# Interface mutations in a minibinder against ribosome-recycling factor

The target is ribosome-recycling factor, with the sequence: MEIQDLLNECEVKTDKTIETFRRNLASIRTGRASTSLLDRVTVDYYGTPTPVNQVANISAPEPRLLTISPWDRTMLGEIEKAVLKSDLGLNPNNDGTIIRLEIPQLTEERRKELSKKVSKEAEEAKVAVRNIRRDNNDAVKKMEKKKEITEDDSKEAQMKIQKITDAKIKSIDEIKDKKEREVMEV

The starting minibinder has the sequence: MSEIERAEEEIFELLNEAEDNKDDPRVALEYRIRAIKIAMKHGLVGATAVIRRQIEETIKKIRAQ

Backbone model:
């Protein structure tokens, strides 16, 4: 295996580790309003189950507030009923023009629990990246011992491996910090 | 406020005026025509589809008079 192929494989494996980490964090719900919360909510629009976001503008003007502004005001009642029947556990406030949904805050206990889970997922991802670094460094050292590359080539490759994996660990920390802020935000 | 957000607010104001004037379908139609032009200009596909249907119903009311 050539050095460049090893470096490329290192990049691919560490990127996959980050993608798995991102996916694991996405399953951790926060107390923040997101328009995606309503993606599965449908209403009967002229006989057809239609996503609410196709018949209304949905926005999150504040961290714990969603608003639904129907283009057709006569749809307010049906949209309100659809939200109530959904499994979201949200109580719509219908003022005759728009519907407001307040997203309940997570308790402090729950926020701490989820923040701990975020930190655990991040540490597991970093361990995986460090394992990839170790495996790649070992492969480079074997190539040197077999005289397939020079000592200088080996040192250069190990520096490149370190640079790749350090960047990935930094990315994991940035992703973790962003998610922890989202979880802890009141 | 973004250009799209301003357009959306103007569309809602026009559509509310149309609904407030539902008993005068010619007036309601004028508001709805103004609203659909803005929605189409800004590529608001969902709004455009809803307003187009409202226009069709308004025209039916005018013809029934």
């Amino acid at each position: 295996m050539e050095i460049q192929d090893l470096l490329n494989e290192c990049e691919v494996k560490t990127d996959k580790t980050i993608e798995t980490f991102r996916r694991n964090l996405a399953s951790i719900r926060t107390g923040r309003a997101s328009t995606s919360l309503l993606d599965r909510v449908t209403v009967d629009y002229y006989g057809t189950p239609t996503p609410v976001n196709q018949v209304a503008n949905i926005s999150a003007p504040e961290p714990r507030l969603l608003t639904i502004s129907p283009w057709d005001r006569t749809m307010l009642g049906e949209i309100e009923k659809a939200v109530l029947k959904s499994d979201l556990g949200l109580n719509p406030n219908n003022d005759g023009t728009i519907i407001r949904l307040e997203i309940p805050q997570l308790t402090e206990e729950r926020r701490k629990e989820l923040s701990k889970k975020v930190s655990k997922e991040a540490e597991e991802a970093k361990v995986a990246v460090r394992n990839i670094r170790r495996d790649n460094n070992d492969a480079v050292k074997k190539m040197e011992k077999k005289k397939e590359i020079t000592e200088d080539d080996s040192k250069e490759a190990q520096m490149k491996i370190q640079k790749i994996t350090d960047a990935k660990i930094k990315s994991i920390d940035e992703i973790k910090d962003k998610k922890e802020r989202e979880v802890m935000e009141v | 406020m973004s250009e799209i957000e301003r357009a959306e607010e103007e569309i809602f104001e026009l559509l509310n005026e149309a609904e407030d004037n539902k008993d005068d379908p010619r007036v309601a139609l004028e508001y709805r025509i103004r609203a659909i032009k803005i929605a189409m200009k800004h590529g608001l596909v969902g709004a455009t589809a809803v307003i187009r249907r409202q226009i069709e119903e308004t025209i039916k009311k005018i013809r029934a008079q």

Every structure and every effect reported here comes from computational prediction, and none has been measured.

## 1. Mutant A47->F

A47, on helix 3 of the binder, rests against the target's W71. Modelling suggests that, upon A47->F, the binder loses much of its affinity for the target, and the starting design is kept. No reliable bound arrangement emerges for the mutant. The small methyl group of alanine probably lets the helix lie close to the tryptophan, leaving no room for a phenyl ring.

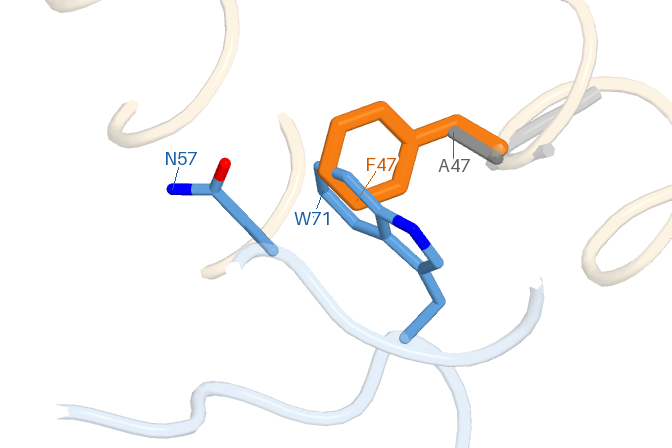
A47->F laid onto the earlier pose, with the old side chain in gray, the new one in orange, and target residues N57 and W71 in blue. Here and below, any dashes link polar atoms that lie close in one sampled model; a bond that most other predictions lack is treated as absent in the text.

## 2. Mutant E8->L

The binder's E8 touches the same target residue, W71, from helix 1. Against the best design so far, E8->L is predicted to be far worse, and it is dropped. The mutant cannot be placed on the target with confidence. Although leucine often packs well against aromatic rings, this position may need the reach and charged tip that glutamate supplies.

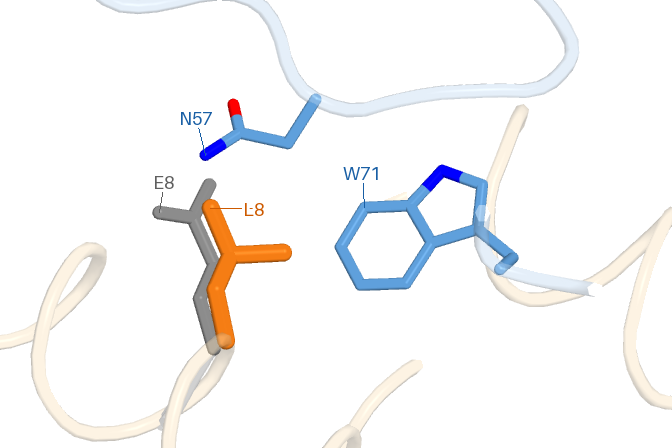
E8->L superimposed on the earlier pose, beside target residues N57 and W71.

## 3. Mutant F12->S + V50->D

On helix 1, the binder's F12 lies against target residues N57, S69 and W71, while V50 on helix 3 meets the target's V55, W71 and D72. With F12->S + V50->D in place, predicted binding falls sharply, and neither mutation is kept. The complex is no longer well defined. Serine removes a broad aromatic surface, and aspartate would bury a negative charge near the target's acidic D72. Either could account for the loss.

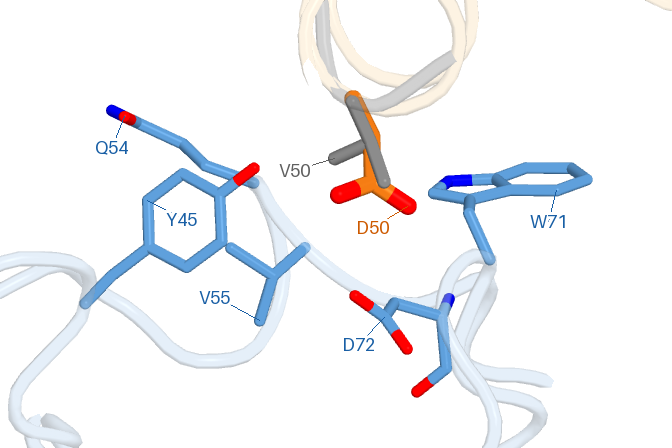
V50->D laid onto the earlier pose, among target residues Y45, Q54, V55, W71 and D72.

## 4. Mutant E8->Y + R53->M

The binder's E8 contacts the target's W71, and its R53, on helix 3, lies along the target's Y45 and Y46. The binder carrying E8->Y + R53->M is expected to underperform the best design so far by a wide margin, and is set aside. Its position on the target is uncertain. Tyrosine may be a poor substitute for a flexible charged side chain, and methionine lacks the guanidinium group that suits aromatic neighbours, but the two effects cannot be separated.

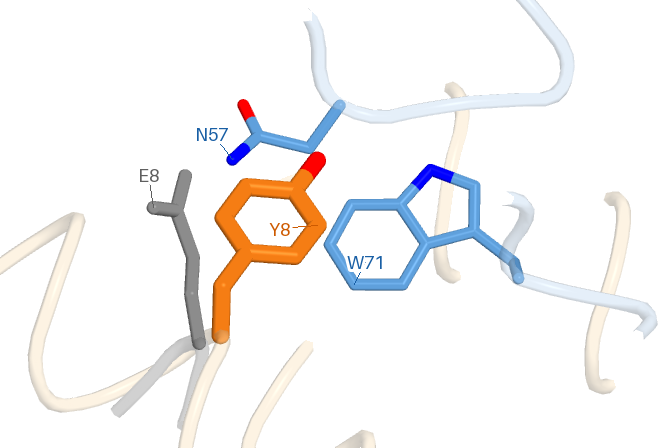
E8->Y overlaid on the earlier pose, with target residues N57 and W71.

## 5. Mutant A47->L

This mutation replaces the binder's A47, next to the target's W71, with a flexible aliphatic residue. Modelling suggests that A47->L costs the binder a large part of its affinity, so alanine stays. There is no dependable structure from which to read new contacts. As with phenylalanine, the likely difficulty is size, since extra hydrophobic surface helps only where there is space for it.

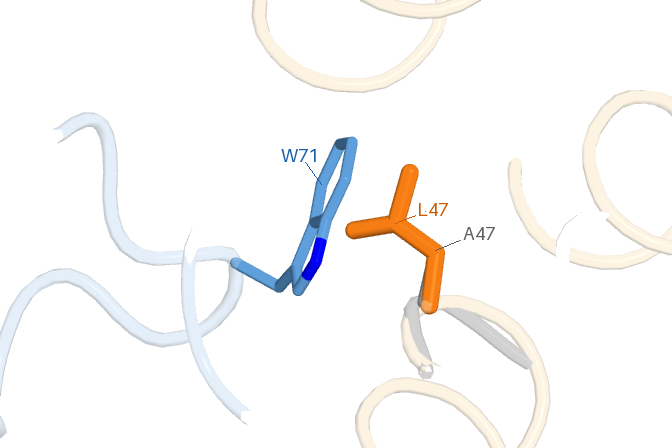
A47->L laid onto the earlier pose, next to target residue W71.

## 6. Mutant A47->V

Valine adds just two methyl groups to the binder's A47, at its contact with the target's W71. Relative to the best design so far, A47->V is computed to be far worse, and it is discarded. Again no clear binding mode is found. The failure of phenylalanine, leucine and valine alike suggests a very tight fit, and the low helix propensity of valine may add to the cost.

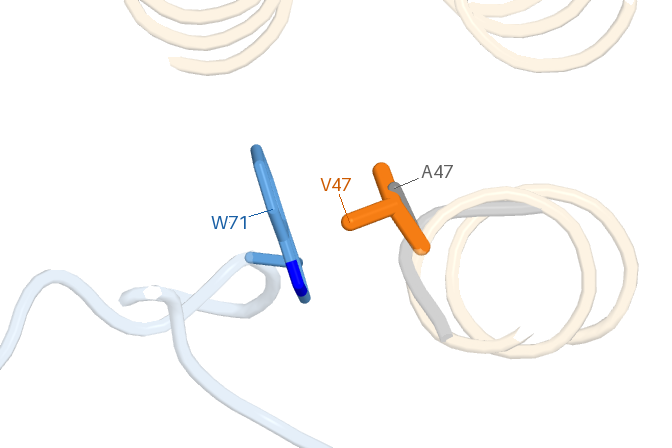
A47->V superimposed on the earlier pose, next to target residue W71.

## 7. Mutant G46->L + R53->I

The binder's G46, on helix 3, only grazes the target's Q54 and W71, while its R53 leans on the target's Y45 and Y46. With G46->L + R53->I in place, modelled binding drops steeply, and the starting design remains the best design so far. The mutant has no trustworthy placement. Leucine may crowd the target surface, or the short, branched isoleucine may fail to reach the tyrosines.

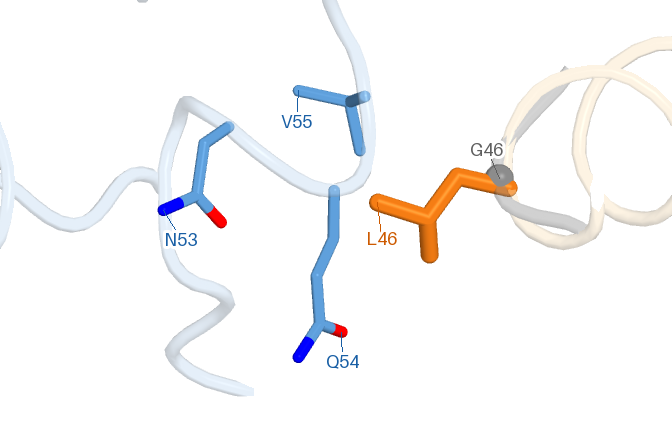
G46->L overlaid on the earlier pose, near target residues N53, Q54 and V55.

## 8. Mutant M40->I + G46->P

M40, on binder helix 2, has no consistent contact with the target, and G46 only brushes the target's Q54 and W71. The binder carrying M40->I + G46->P is predicted to outperform the best design so far, and both mutations are carried forward.

P46 now sits against the target's Q54, whereas I40 still makes no lasting contact. Elsewhere, the binder's N16 gains a hydrogen bond to the target's R73. Proline offers a compact nonpolar ring and may stiffen the backbone early in helix 3, although an indirect contribution from I40 cannot be excluded.

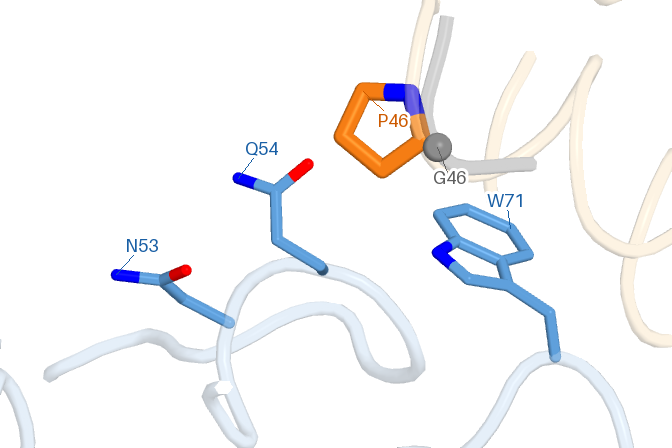
G46->P with target residues N53, Q54 and W71.

## 9. Mutant F12->T

The ring of the binder's F12 spans target residues N57, S69 and W71. Modelling suggests that, upon F12->T, affinity is greatly reduced, and phenylalanine is retained. The bound arrangement becomes too uncertain to assign contacts. Because this mutation stands alone, it points to F12 itself as important, probably because a small polar side chain cannot cover the same patch.

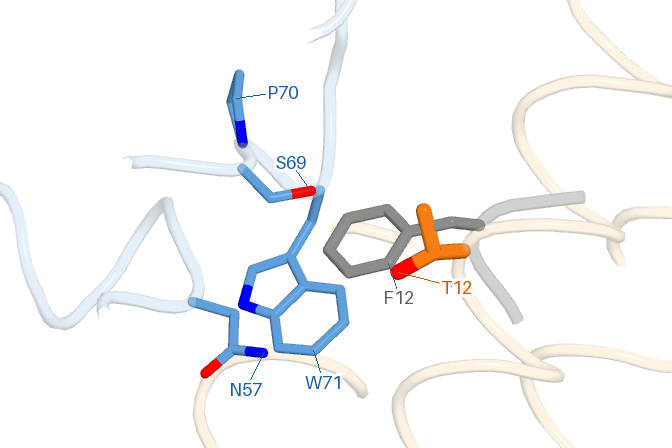
F12->T with target residues N57, S69, P70 and W71.

## 10. Mutant F12->W + L15->V

The binder's F12 and L15, a turn apart on helix 1, both touch the target's W71, with F12 also reaching N57 and S69. Compared with the best design so far, F12->W + L15->V is predicted to be far worse, and the pair is not adopted. No convincing complex results. Tryptophan may overfill the space that phenylalanine occupies, while valine may stop short of W71.

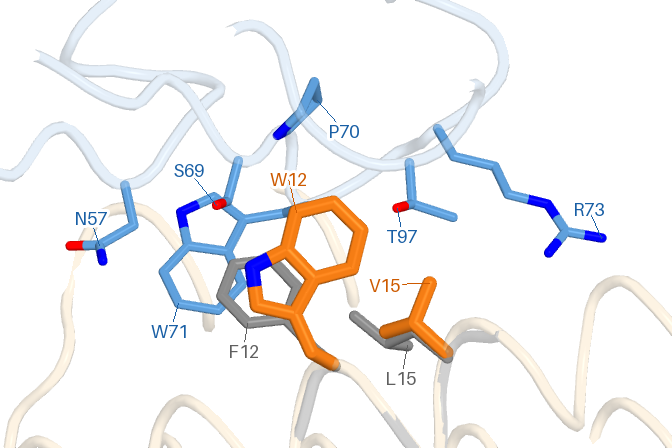
F12->W + L15->V laid onto the earlier pose, with target residues N57, S69, P70, W71, R73 and T97.

## 11. Mutant E19->Y

E19, further along binder helix 1, lies against the target's R73. With E19->Y in place, predicted binding rises, and this mutant becomes the best design so far. Y19 keeps the contact with R73, and the binder's Q54 newly meets the target's D72. An aromatic ring can offer arginine a broad face and a cation–π interaction, which may serve better here than an opposite charge.

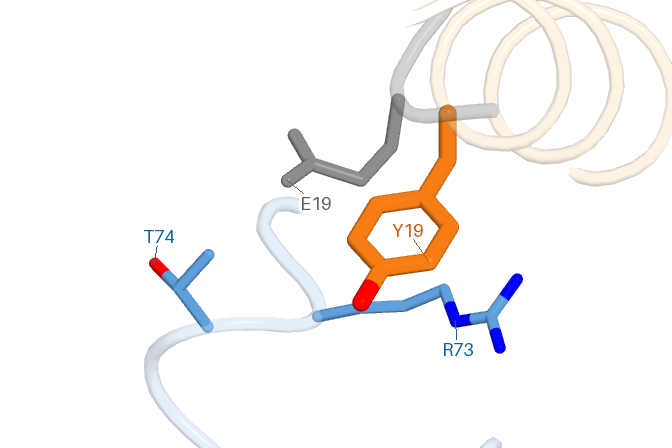
E19->Y with target residues R73 and T74.

## 12. Mutant E8->Q

Glutamine preserves the shape of the binder's E8, which adjoins the target's W71, but removes its charge. The binder carrying E8->Q is expected to bind far less well than the best design so far, and the mutation is rejected. Q8 still touches W71 and even forms a hydrogen bond to the target's N57, so the contacts do not explain the loss.

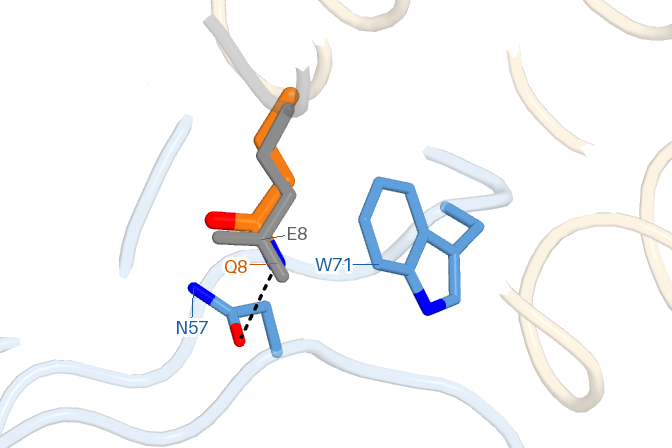
E8->Q with target residues N57 and W71.

## 13. Mutant L15->N + Q54->N

The binder's L15 rests on the target's W71, and the binder's Q54 on the target's D72. Modelling suggests that, upon L15->N + Q54->N, the binder loses affinity heavily, so neither mutation is carried forward. Its placement is unresolved. Asparagine at position 15 would put a polar amide against the tryptophan ring, and at position 54 it may be too short to reach D72.

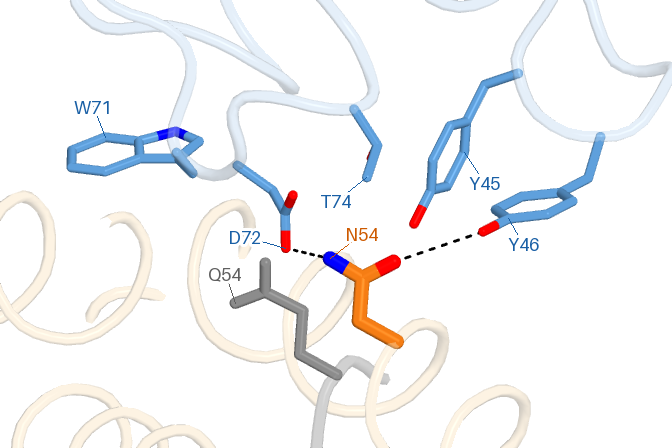
Binder mutation Q54->N with target residues Y45, Y46, W71, D72 and T74.

## 14. Mutant E8->K + Q54->L

Here the binder's E8, beside the target's W71, reverses its charge, and the binder's Q54, beside the target's D72, becomes nonpolar. Against the best design so far, E8->K + Q54->L is predicted to be better, and both mutations are kept.

K8 lies against the target's W71 and N57 and hydrogen-bonds to the latter, while L54 maintains the contact with D72. The long lysine chain may pack more fully, and leucine may stabilize helix 3, but neither is tested alone. The hydrogen bond is unlikely to be the whole explanation, since Q8 also bonds to N57 and fares poorly.

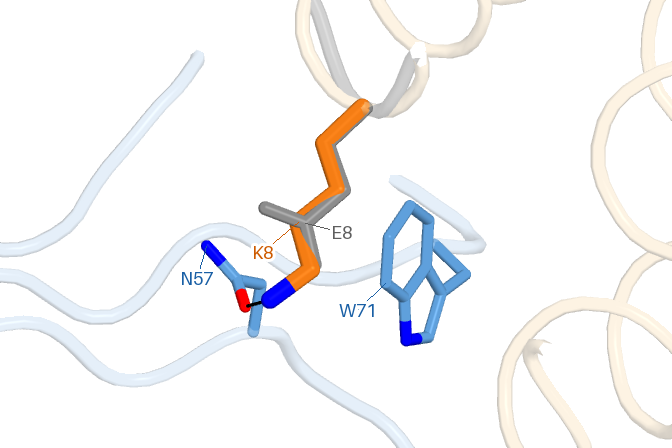
E8->K with target residues N57 and W71.

## 15. Mutant V50->M + R53->M

The binder's V50 nestles among the target's V55, W71 and D72, and its R53 at this stage contacts the target's Y46. With V50->M + R53->M in place, computed binding falls greatly, and the mutant is discarded. No reliable complex is obtained. Methionine may be too long for the space around position 50, or may fail to replace the interaction of arginine with tyrosine.

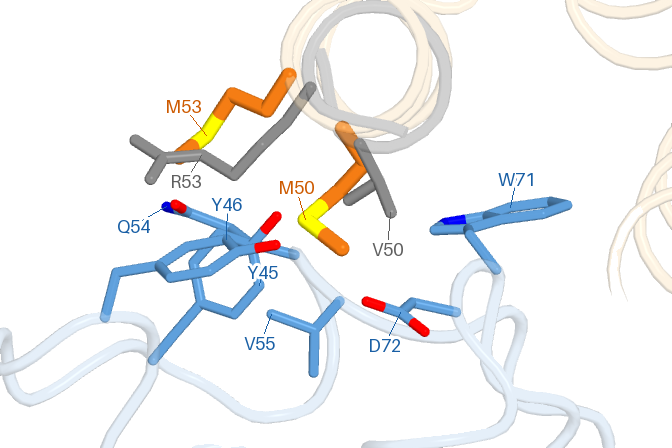
V50->M + R53->M with target residues Y45, Y46, Q54, V55, W71 and D72.

## The final design and what the predictions favor

The best design overall is mutant 14, which carries E8->K + E19->Y + M40->I + G46->P + Q54->L. It is predicted to bind far better than the starting design, with a confidently modelled interface.

Its sequence is: MSEIERAKEEIFELLNEAYDNKDDPRVALEYRIRAIKIAIKHGLVPATAVIRRLIEETIKKIRAQ

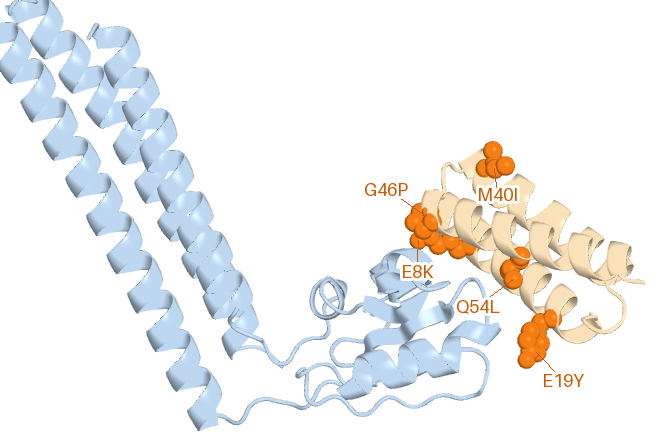
The final complex, with the target in pale blue, the binder in pale orange, and side chains that differ from the start as orange spheres.

The predictions favor a binder that surrounds the target's W71 with closely fitted nonpolar side chains: I11, F12 and L15 from helix 1, and A47 and V50 from helix 3. The clearest preferences are for a small residue at position 47 and for phenylalanine over a small polar residue at position 12. Support for L15, V50 and R53, which meets the target's Y46, comes only from paired mutations, and I11 is untested.

The predicted gains arise around this core. They favor an aromatic residue at binder position 19 against the target's R73, to which the binder's N16 also hydrogen-bonds. Proline at 46 against the target's Q54, lysine at 8 against its N57 and W71, and leucine at 54 against its D72 are favored too, though each only as part of a pair.

The predictions disfavor enlarging the binder's A47 and placing the tested uncharged residues at position 8. With less certainty about individual positions, they also disfavor resizing F12, L15 or V50, making them polar, or exchanging R53 for a nonpolar residue.